# A nanobody against a TusA family sulfurtransferase from Tistrella

A tryptophan on a β-strand, the only one in the target sequence, marked this site on a sulfurtransferase TusA family protein from Tistrella. Near it lay another strand and a helix bearing both charged and nonpolar side chains. The binder was a nanobody of 114 residues. All structures and outcomes described here were predicted by computer, and none was tested in the laboratory.

Target sequence: MKPSADRFLDVTHDVCPMTFVKTKLMIGKMSGGQIGEVRLKAGEPLENVPRSVVELGHQIVDLSAETDTPDVWRLTFRIAGG

Starting nanobody: QVQLVESGGGLVQAEGSLRLSCLVSGDGVDLFIMGWYRQAPGKQREFVARIVGDTLISYADSVRGRFTISKDNSKKTLYLQMGSLQPEDTAVYYCRLEGSRGYWGQGTQVTVSS

Structure prediction before any mutation:
Amino acid sequence: MKPSADRFLDVTHDVCPMTFVKTKLMIGKMSGGQIGEVRLKAGEPLENVPRSVVELGHQIVDLSAETDTPDVWRLTFRIAGG
Amino acid sequence: QVQLVESGGGLVQAEGSLRLSCLVSGDGVDLFIMGWYRQAPGKQREFVARIVGDTLISYADSVRGRFTISKDNSKKTLYLQMGSLQPEDTAVYYCRLEGSRGYWGQGTQVTVSS
């Protein structure tokens, strides 16, 4: 079971690069060991946002499509450090 | 453009094994989020396994412990090793590259006889 998020961000109404920018801003407010969750749409956000999280050095702990809205995904990650 | 071609399906007896392959072709594509799905007759397509980057692997509960997803980035190939196959695993298996457009393969039939 995925851990509870310390911060949550919904970017399903954003387009790249704003999806990525908002995710980086949220990460910048977090401390090592904390859990972030991003709700994002399939397509470019799904391609780019999880990759950006890994490129920033953080760990993806879950990535799955929502059951009732399969074009929407949930990315859960842990901030490095801590 | 990007094409995904599955192979390795066929008829196998229960408790048998199969290894599916999915070759990804196309310029500038990498295999960051890859997955296997399946569709049995009369049912909706369902998630089977996913690999994210090189390390995050997820399985549907119905296949955990029996199936293994892996990939070879240099060969642009995704694999699904299926073991302990049961008749309920009978389906068309599809590979998918998640991303900007979400590419699907054509599917490969797996039939498990009792």
């Amino acid at each position: 079971m995925k851990p509870s998020a310390d911060r949550f961000l919904d970017v399903t109404h954003d387009v790249c690069p704003m999806t990525f920018v908002k995710t980086k801003l949220m990460i910048g407010k977090m401390s090592g060991g904390q859990i972030g969750e991003v709700r994002l749409k399939a397509g470019e956000p799904l391609e780019n946002v999880p990759r950006s999280v890994v490129e920033l050095g953080h760990q993806i702990v879950d990535l799955s499509a929502e059951t009732d809205t399969p074009d929407v995904w949930r990315l859960t990650f842990r901030i490095a450090g801590g | 453009q990007v094409q995904l071609v599955e192979s390795g399906g066929g008829l196998v007896q229960a408790e048998g094994s199969l290894r599916l392959s999915c070759l990804v072709s196309g310029d500038g594509v990498d295999l960051f989020i890859m997955g296997w799905y399946r569709q049995a007759p009369g049912k909706q397509r369902e998630f089977v396994a996913r690999i994210v980057g090189d390390t995050l692997i997820s399985y549907a509960d119905s296949v955990r412990g029996r199936f293994t997803i892996s990939k070879d980035n240099s060969k642009k190939t995704l694999y699904l090793q299926m073991g302990s196959l049961q008749p309920e695993d009978t389906a068309v298996y599809y590979c998918r590259l998640e991303g900007s457009r979400g590419y699907w393969g054509q599917g490969t039939q797996v039939t498990v006889s009792s």

Residues are numbered sequentially along each chain, not by an antibody scheme. At the start, the nanobody's CDR1 met the target's helix and L63, CDR2 lay along target strand residues I60 to L63 and touched W73, and CDR3 reached target G43, E44, L46, E47 and W73. Every edit was made to the nanobody, and each variant was built on and compared with the best design so far, called the working design.

## 1. D30Y

D30Y, in CDR1, scored level with the starting design. The aspartate had formed a salt bridge with target R51, whereas tyrosine packed against that arginine, and binder F32 gained contact with target I60. The new packing may have offset the lost charge pair. D30 was retained.

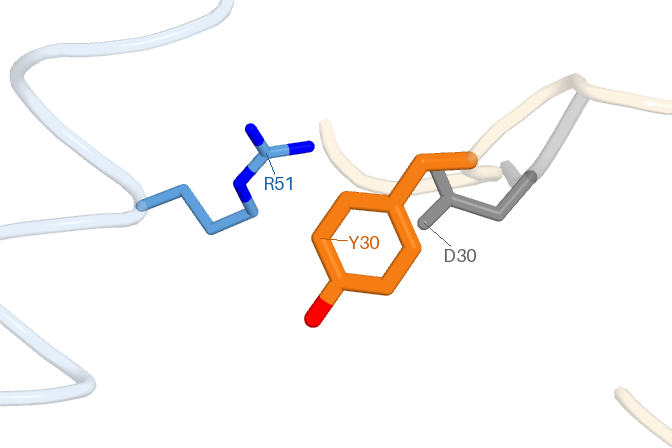
D30Y beside target R51, with the old side chain in gray, the new one in orange and the target in blue. In every panel, a dashed line is a polar contact in that particular model; some don't hold up in repeat predictions, and the text doesn't count them.

## 2. D30Y + F32R

D30Y + F32R scored far below the working design. No reliable complex was predicted. Binder F32, in CDR1, had rested on P50 and R51 of the target helix. Since D30Y alone was tolerated, F32R was the likelier cause, perhaps because it replaced a nonpolar ring with a positive charge beside the target's arginine.

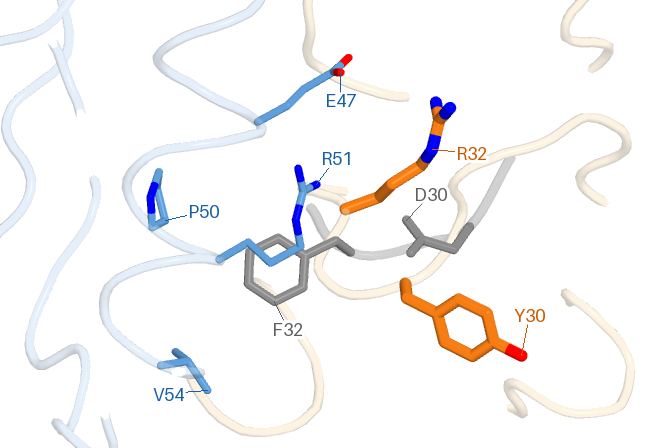
F32R and D30Y with target E47, P50, R51 and V54.

## 3. G99S

The predicted effect of G99S, in CDR3, was neutral. Glycine had made a backbone-to-backbone hydrogen bond with target G43, while serine only grazed target G43 and E47. That bond seemed dispensable, but serine offered no advantage and G99 stayed.

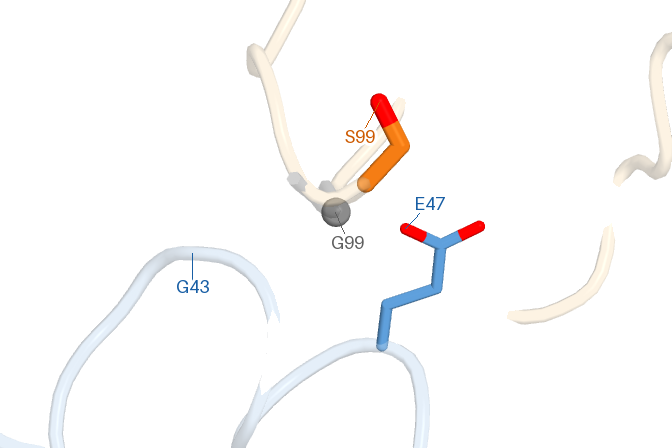
G99S near target G43 and E47.

## 4. S58K

S58K was predicted to bind better and became the working design. This CDR2 serine had made no consistent contact. Lysine formed a salt bridge with target D62 and a hydrogen bond with S64, although binder L56 lost its packing on target I60. The longer side chain probably helped by reaching a stretch of strand that serine could not.

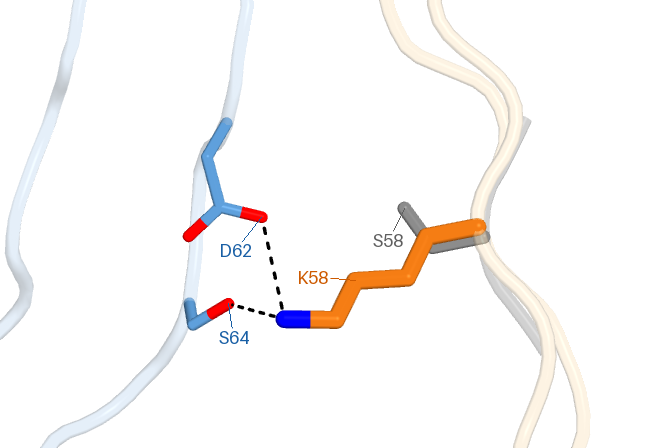
S58K with target D62 and S64.

## 5. I57K

I57K scored about the same as the working design and was not kept. Neither isoleucine nor lysine at this CDR2 position engaged the target steadily. Neighbouring side chains in an extended chain tend to point in opposite directions, which may explain why lysine found partners at 58 but none here.

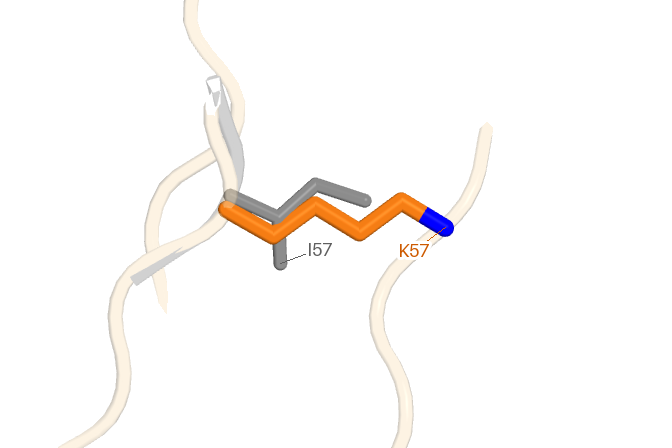
I57K, with no target residue close enough to be drawn.

## 6. K58N

The predicted effect of K58N was negative. Lysine's salt bridge to target D62 and hydrogen bond to S64 gave way to faint contact with D62 and L63. Short and polar like the original serine, asparagine apparently could neither bond well with the strand nor cover it. K58 remained.

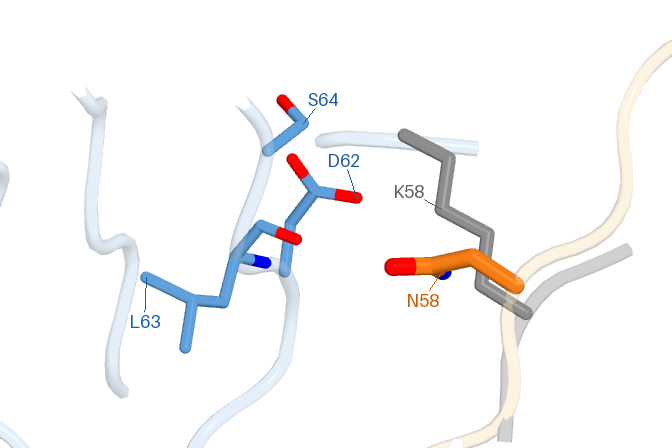
K58N with target D62, L63 and S64.

## 7. F32Y

F32Y was predicted to bind worse. Phenylalanine had packed on both P50 and R51 of the target, but tyrosine held only R51. The added hydroxyl makes the ring longer and more polar, and may have kept it from settling against the proline.

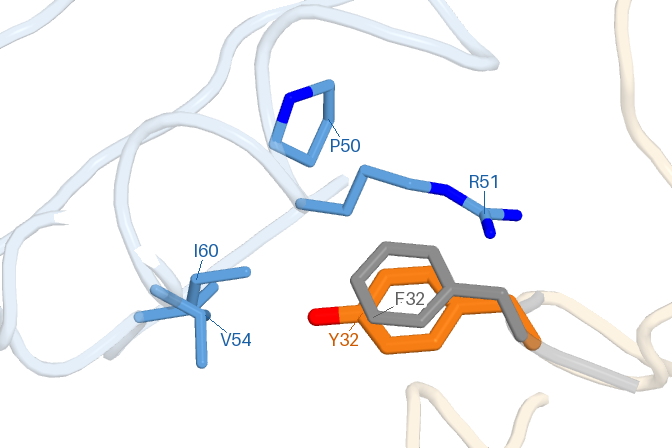
F32Y with target P50, R51, V54 and I60.

## 8. D30Q + V52F

D30Q + V52F scored far below the working design. The complex could not be modelled with confidence. Binder D30 had paired with target R51, and V52, in CDR2, had packed on target L63. Position 30 had already tolerated a loss of charge, so crowding by the new phenylalanine was a plausible cause, though neither edit was tried alone.

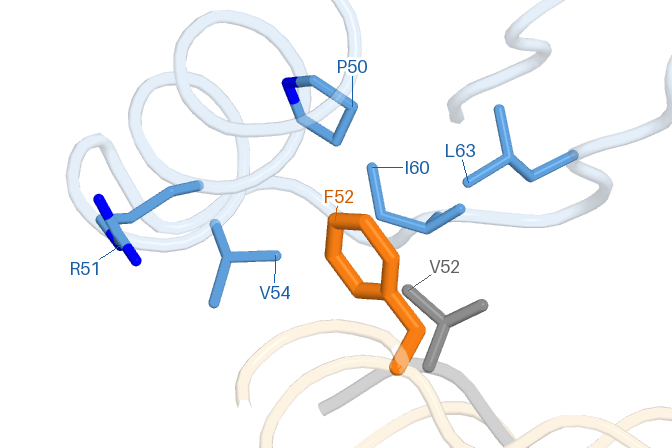
V52F with target P50, R51, V54, I60 and L63.

## 9. D30L

D30L left predicted binding essentially unchanged. Like tyrosine earlier, leucine traded the salt bridge with target R51 for packing against it. Arginine offers a hydrocarbon stem as well as a charged tip, so either kind of contact could apparently serve. D30 again stayed.

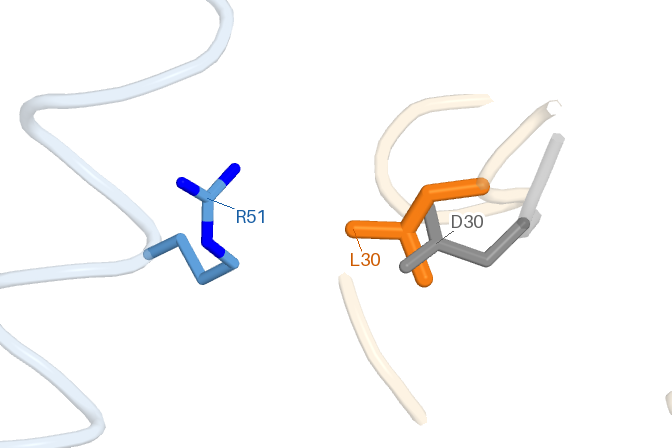
D30L beside target R51.

## 10. V52I + S100T

The predicted effect of V52I + S100T was strongly negative. Isoleucine still packed on target L63. In CDR3, threonine kept serine's backbone and side-chain hydrogen bonds to target E47 and added packing on E44, while binder L56 regained target I60. One liability appeared, with binder D30 close to the like-charged target E47. The contacts hardly explained so large a drop, and it could not be assigned to either edit.

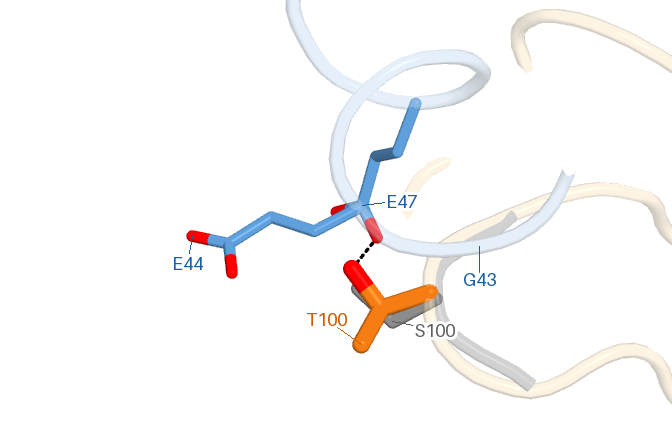
S100T with target G43, E44 and E47.

## 11. F32P

F32P was predicted to bind much worse. No dependable arrangement of the two proteins emerged. Proline is largely nonpolar, but its small ring probably could not cover target P50 and R51 as phenylalanine had, and its constrained backbone may have reshaped CDR1.

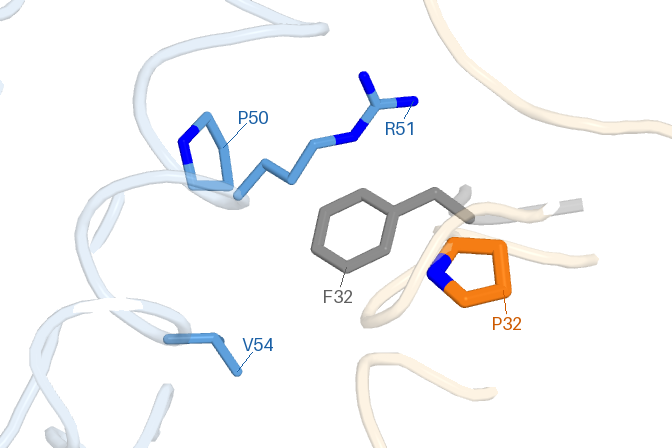
F32P with target P50, R51 and V54.

## 12. F32D

F32D scored far below the working design. Its placement on the target was uncertain. Aspartate might in principle have paired with target R51, but it gave up the broad face that had rested on that residue and P50. Nonpolar coverage seemed to matter more here than complementary charge.

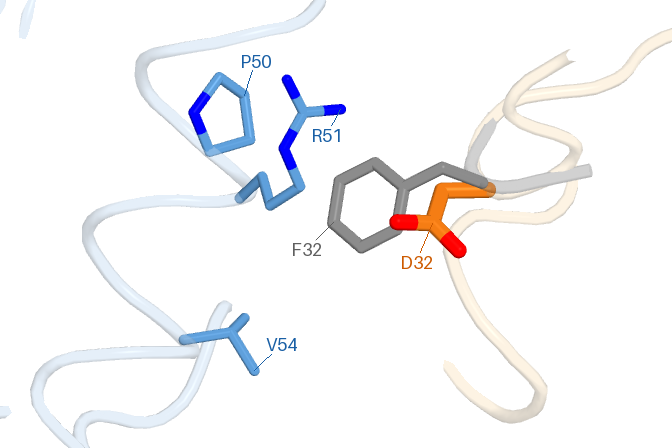
F32D with target P50, R51 and V54.

## 13. I33K + R50Q

I33K + R50Q had a large negative predicted effect. The prediction gave no trustworthy complex. Binder I33, in CDR1, had packed on target L46 and L63, while binder R50, in CDR2, had hydrogen-bonded to the L63 backbone and lain against target W73. A charge between leucines would be costly, and glutamine lacks arginine's reach, so either edit could have been responsible.

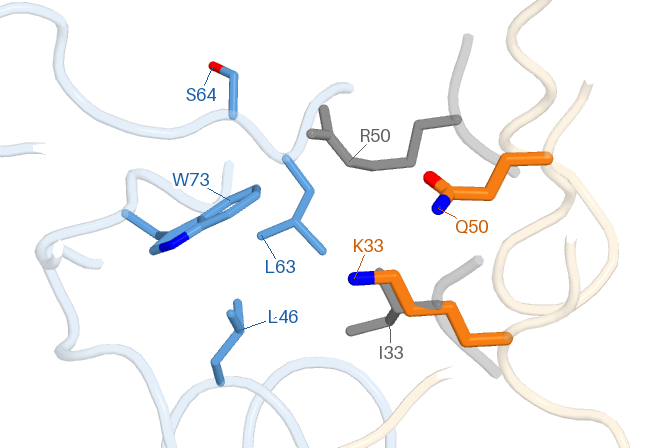
R50Q and I33K with target L46, L63, S64 and W73.

## 14. F32M

F32M was predicted to bind far worse. Methionine kept the packing on target P50 but lost R51, the reverse of tyrosine. Hydrophobicity alone was thus not enough. Taken together, the variants at this position suggested a need for a flat, nonpolar ring spanning both target residues.

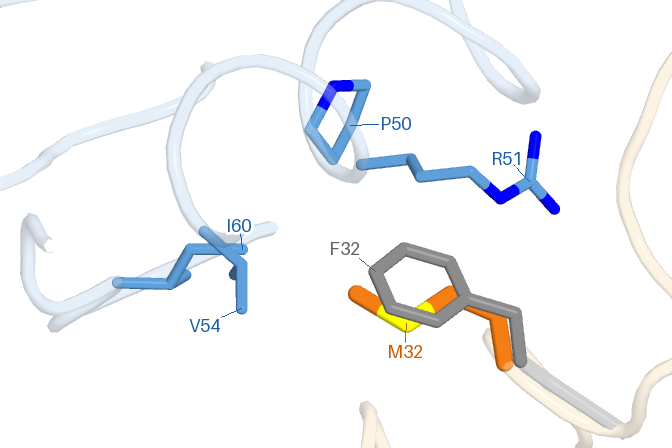
F32M with target P50, R51, V54 and I60.

## 15. M34A

M34A scored above the working design and was carried forward. Neither side chain at this CDR1 position made steady contact with the target. Elsewhere, binder S100 exchanged its side-chain hydrogen bond to target E47 for packing, keeping the backbone bond. These contacts did not explain the gain. Position 34 usually faces a nanobody's core, so a smaller residue may have let the loops settle differently.

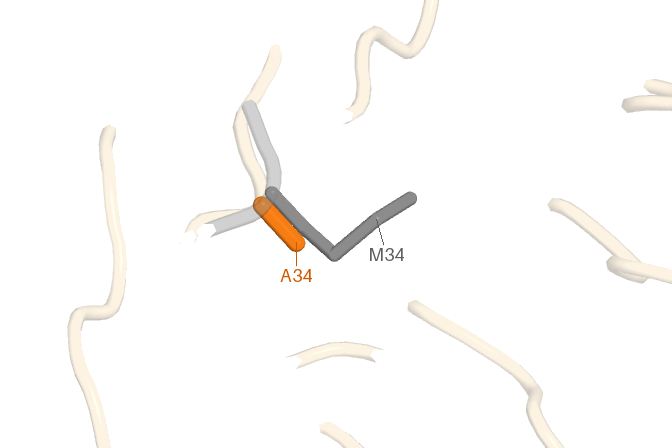
M34A, with no target residue near enough to be shown.

## 16. I33M + R50W

I33M + R50W scored far below the working design. Methionine still packed on target L46 and L63, and tryptophan lay against L63 and W73, but arginine's hydrogen bond to the L63 backbone was gone. Binder L56 shifted from target V61 to I60, E98 lost target W73, and S100 lost its packing on target E47. The missing bond and added bulk may both have contributed, but the edits were not separated.

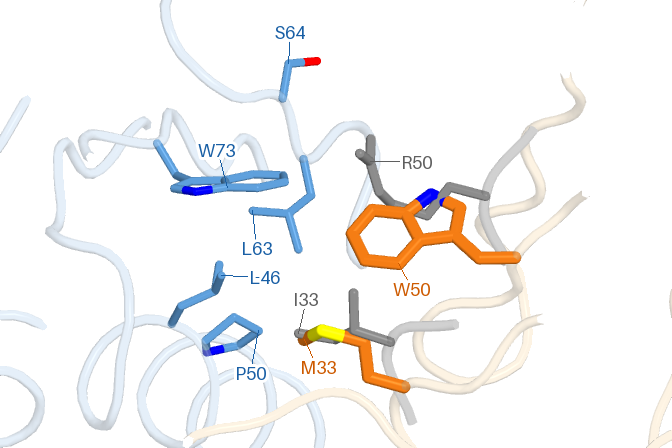
R50W and I33M with target L46, P50, L63, S64 and W73.

## 17. L56A + K58L

The predicted effect of L56A + K58L was positive, and the pair entered the working design. At CDR2 position 56, leucine had packed on target V61 and D62, whereas alanine touched I60. At 58, leucine gave up lysine's bonds to target D62 and S64 and packed on D62 and L63. The salt bridge was therefore not essential in this combination. CDR2 may have fitted the strand more snugly, though neither edit could be credited alone.

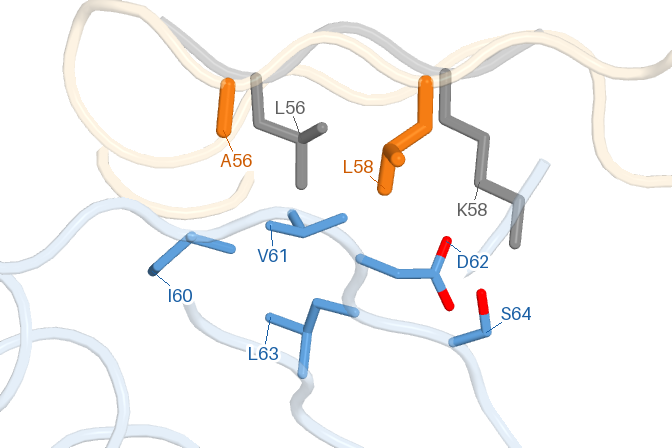
K58L and L56A with target I60, V61, D62, L63 and S64.

## 18. S100R

S100R scored on a par with the working design and was not adopted. Arginine preserved serine's backbone hydrogen bond and packing with target E47, and added packing and a salt bridge with E44. Exposed charge pairs often yield little, because water already satisfies both partners, and that may have applied here.

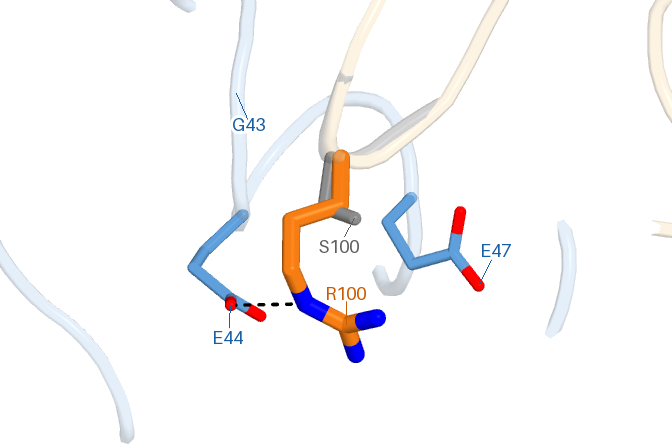
S100R with target G43, E44 and E47.

## 19. I33Y + G99S

I33Y + G99S was predicted to bind much worse. No convincing complex was obtained. Binder I33 had packed on target L46 and L63, while G99 by now only brushed target G43, L46 and E47. G99S had been neutral in an earlier background, which pointed, without proof, to tyrosine being too bulky for the space by the leucines.

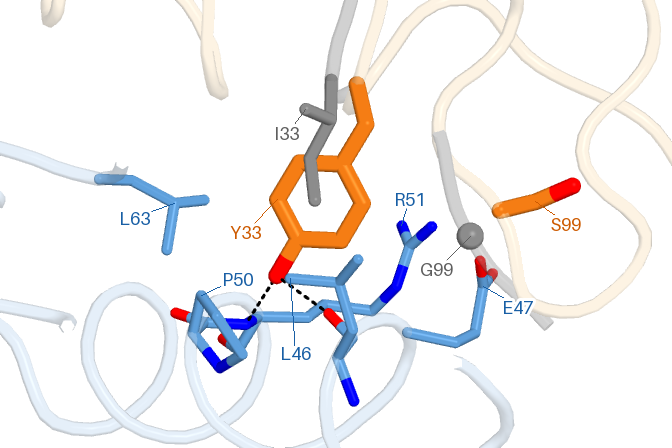
I33Y and G99S with target L46, E47, P50, R51 and L63.

## The resulting design

The best design was variant 17, which differed from the start by M34A + L56A + S58L. It scored far above the starting nanobody, and its interface was predicted with confidence.

Final nanobody: QVQLVESGGGLVQAEGSLRLSCLVSGDGVDLFIAGWYRQAPGKQREFVARIVGDTAILYADSVRGRFTISKDNSKKTLYLQMGSLQPEDTAVYYCRLEGSRGYWGQGTQVTVSS

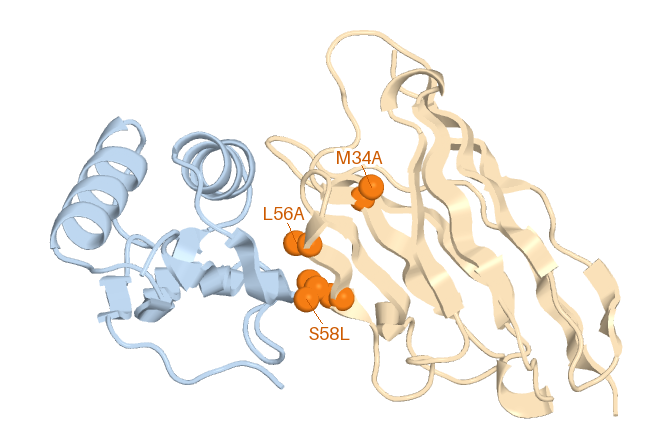
The final complex, with the target in pale blue, the binder in pale orange and the side chains that differ from the start as orange spheres.

## What the target wanted

The predictions favored a closely fitted, largely nonpolar centre. The clearest requirement was phenylalanine at binder position 32, which finally covered target P50, R51 and V54. Charged residues, proline, methionine and even tyrosine all scored below it. Binder I33 packed on target L46 and L63, V52 on target I60 and L63, and R50 joined a hydrogen bond to the target's L63 backbone with packing on W73. Every variant altering one of these three scored far lower, although always with a second edit present. Keeping compact branched side chains at 33 and 52 and arginine at 50, without added bulk, was the safer choice.

Along the target strand, the predictions favored a side chain at binder 58 able to engage D62, either lysine or, better, leucine together with alanine at 56. Short polar residues at 58 did less well. Alanine was also preferred to methionine at binder 34, away from direct contact.

The margins were more permissive. Binder 30 could meet target R51 by charge or by packing, and single edits at binder 57, 99 and 100 made little difference. The predictions gave no reason to add charge at 57 or 100, and favored preserving the fit against the target's P50, leucines and W73.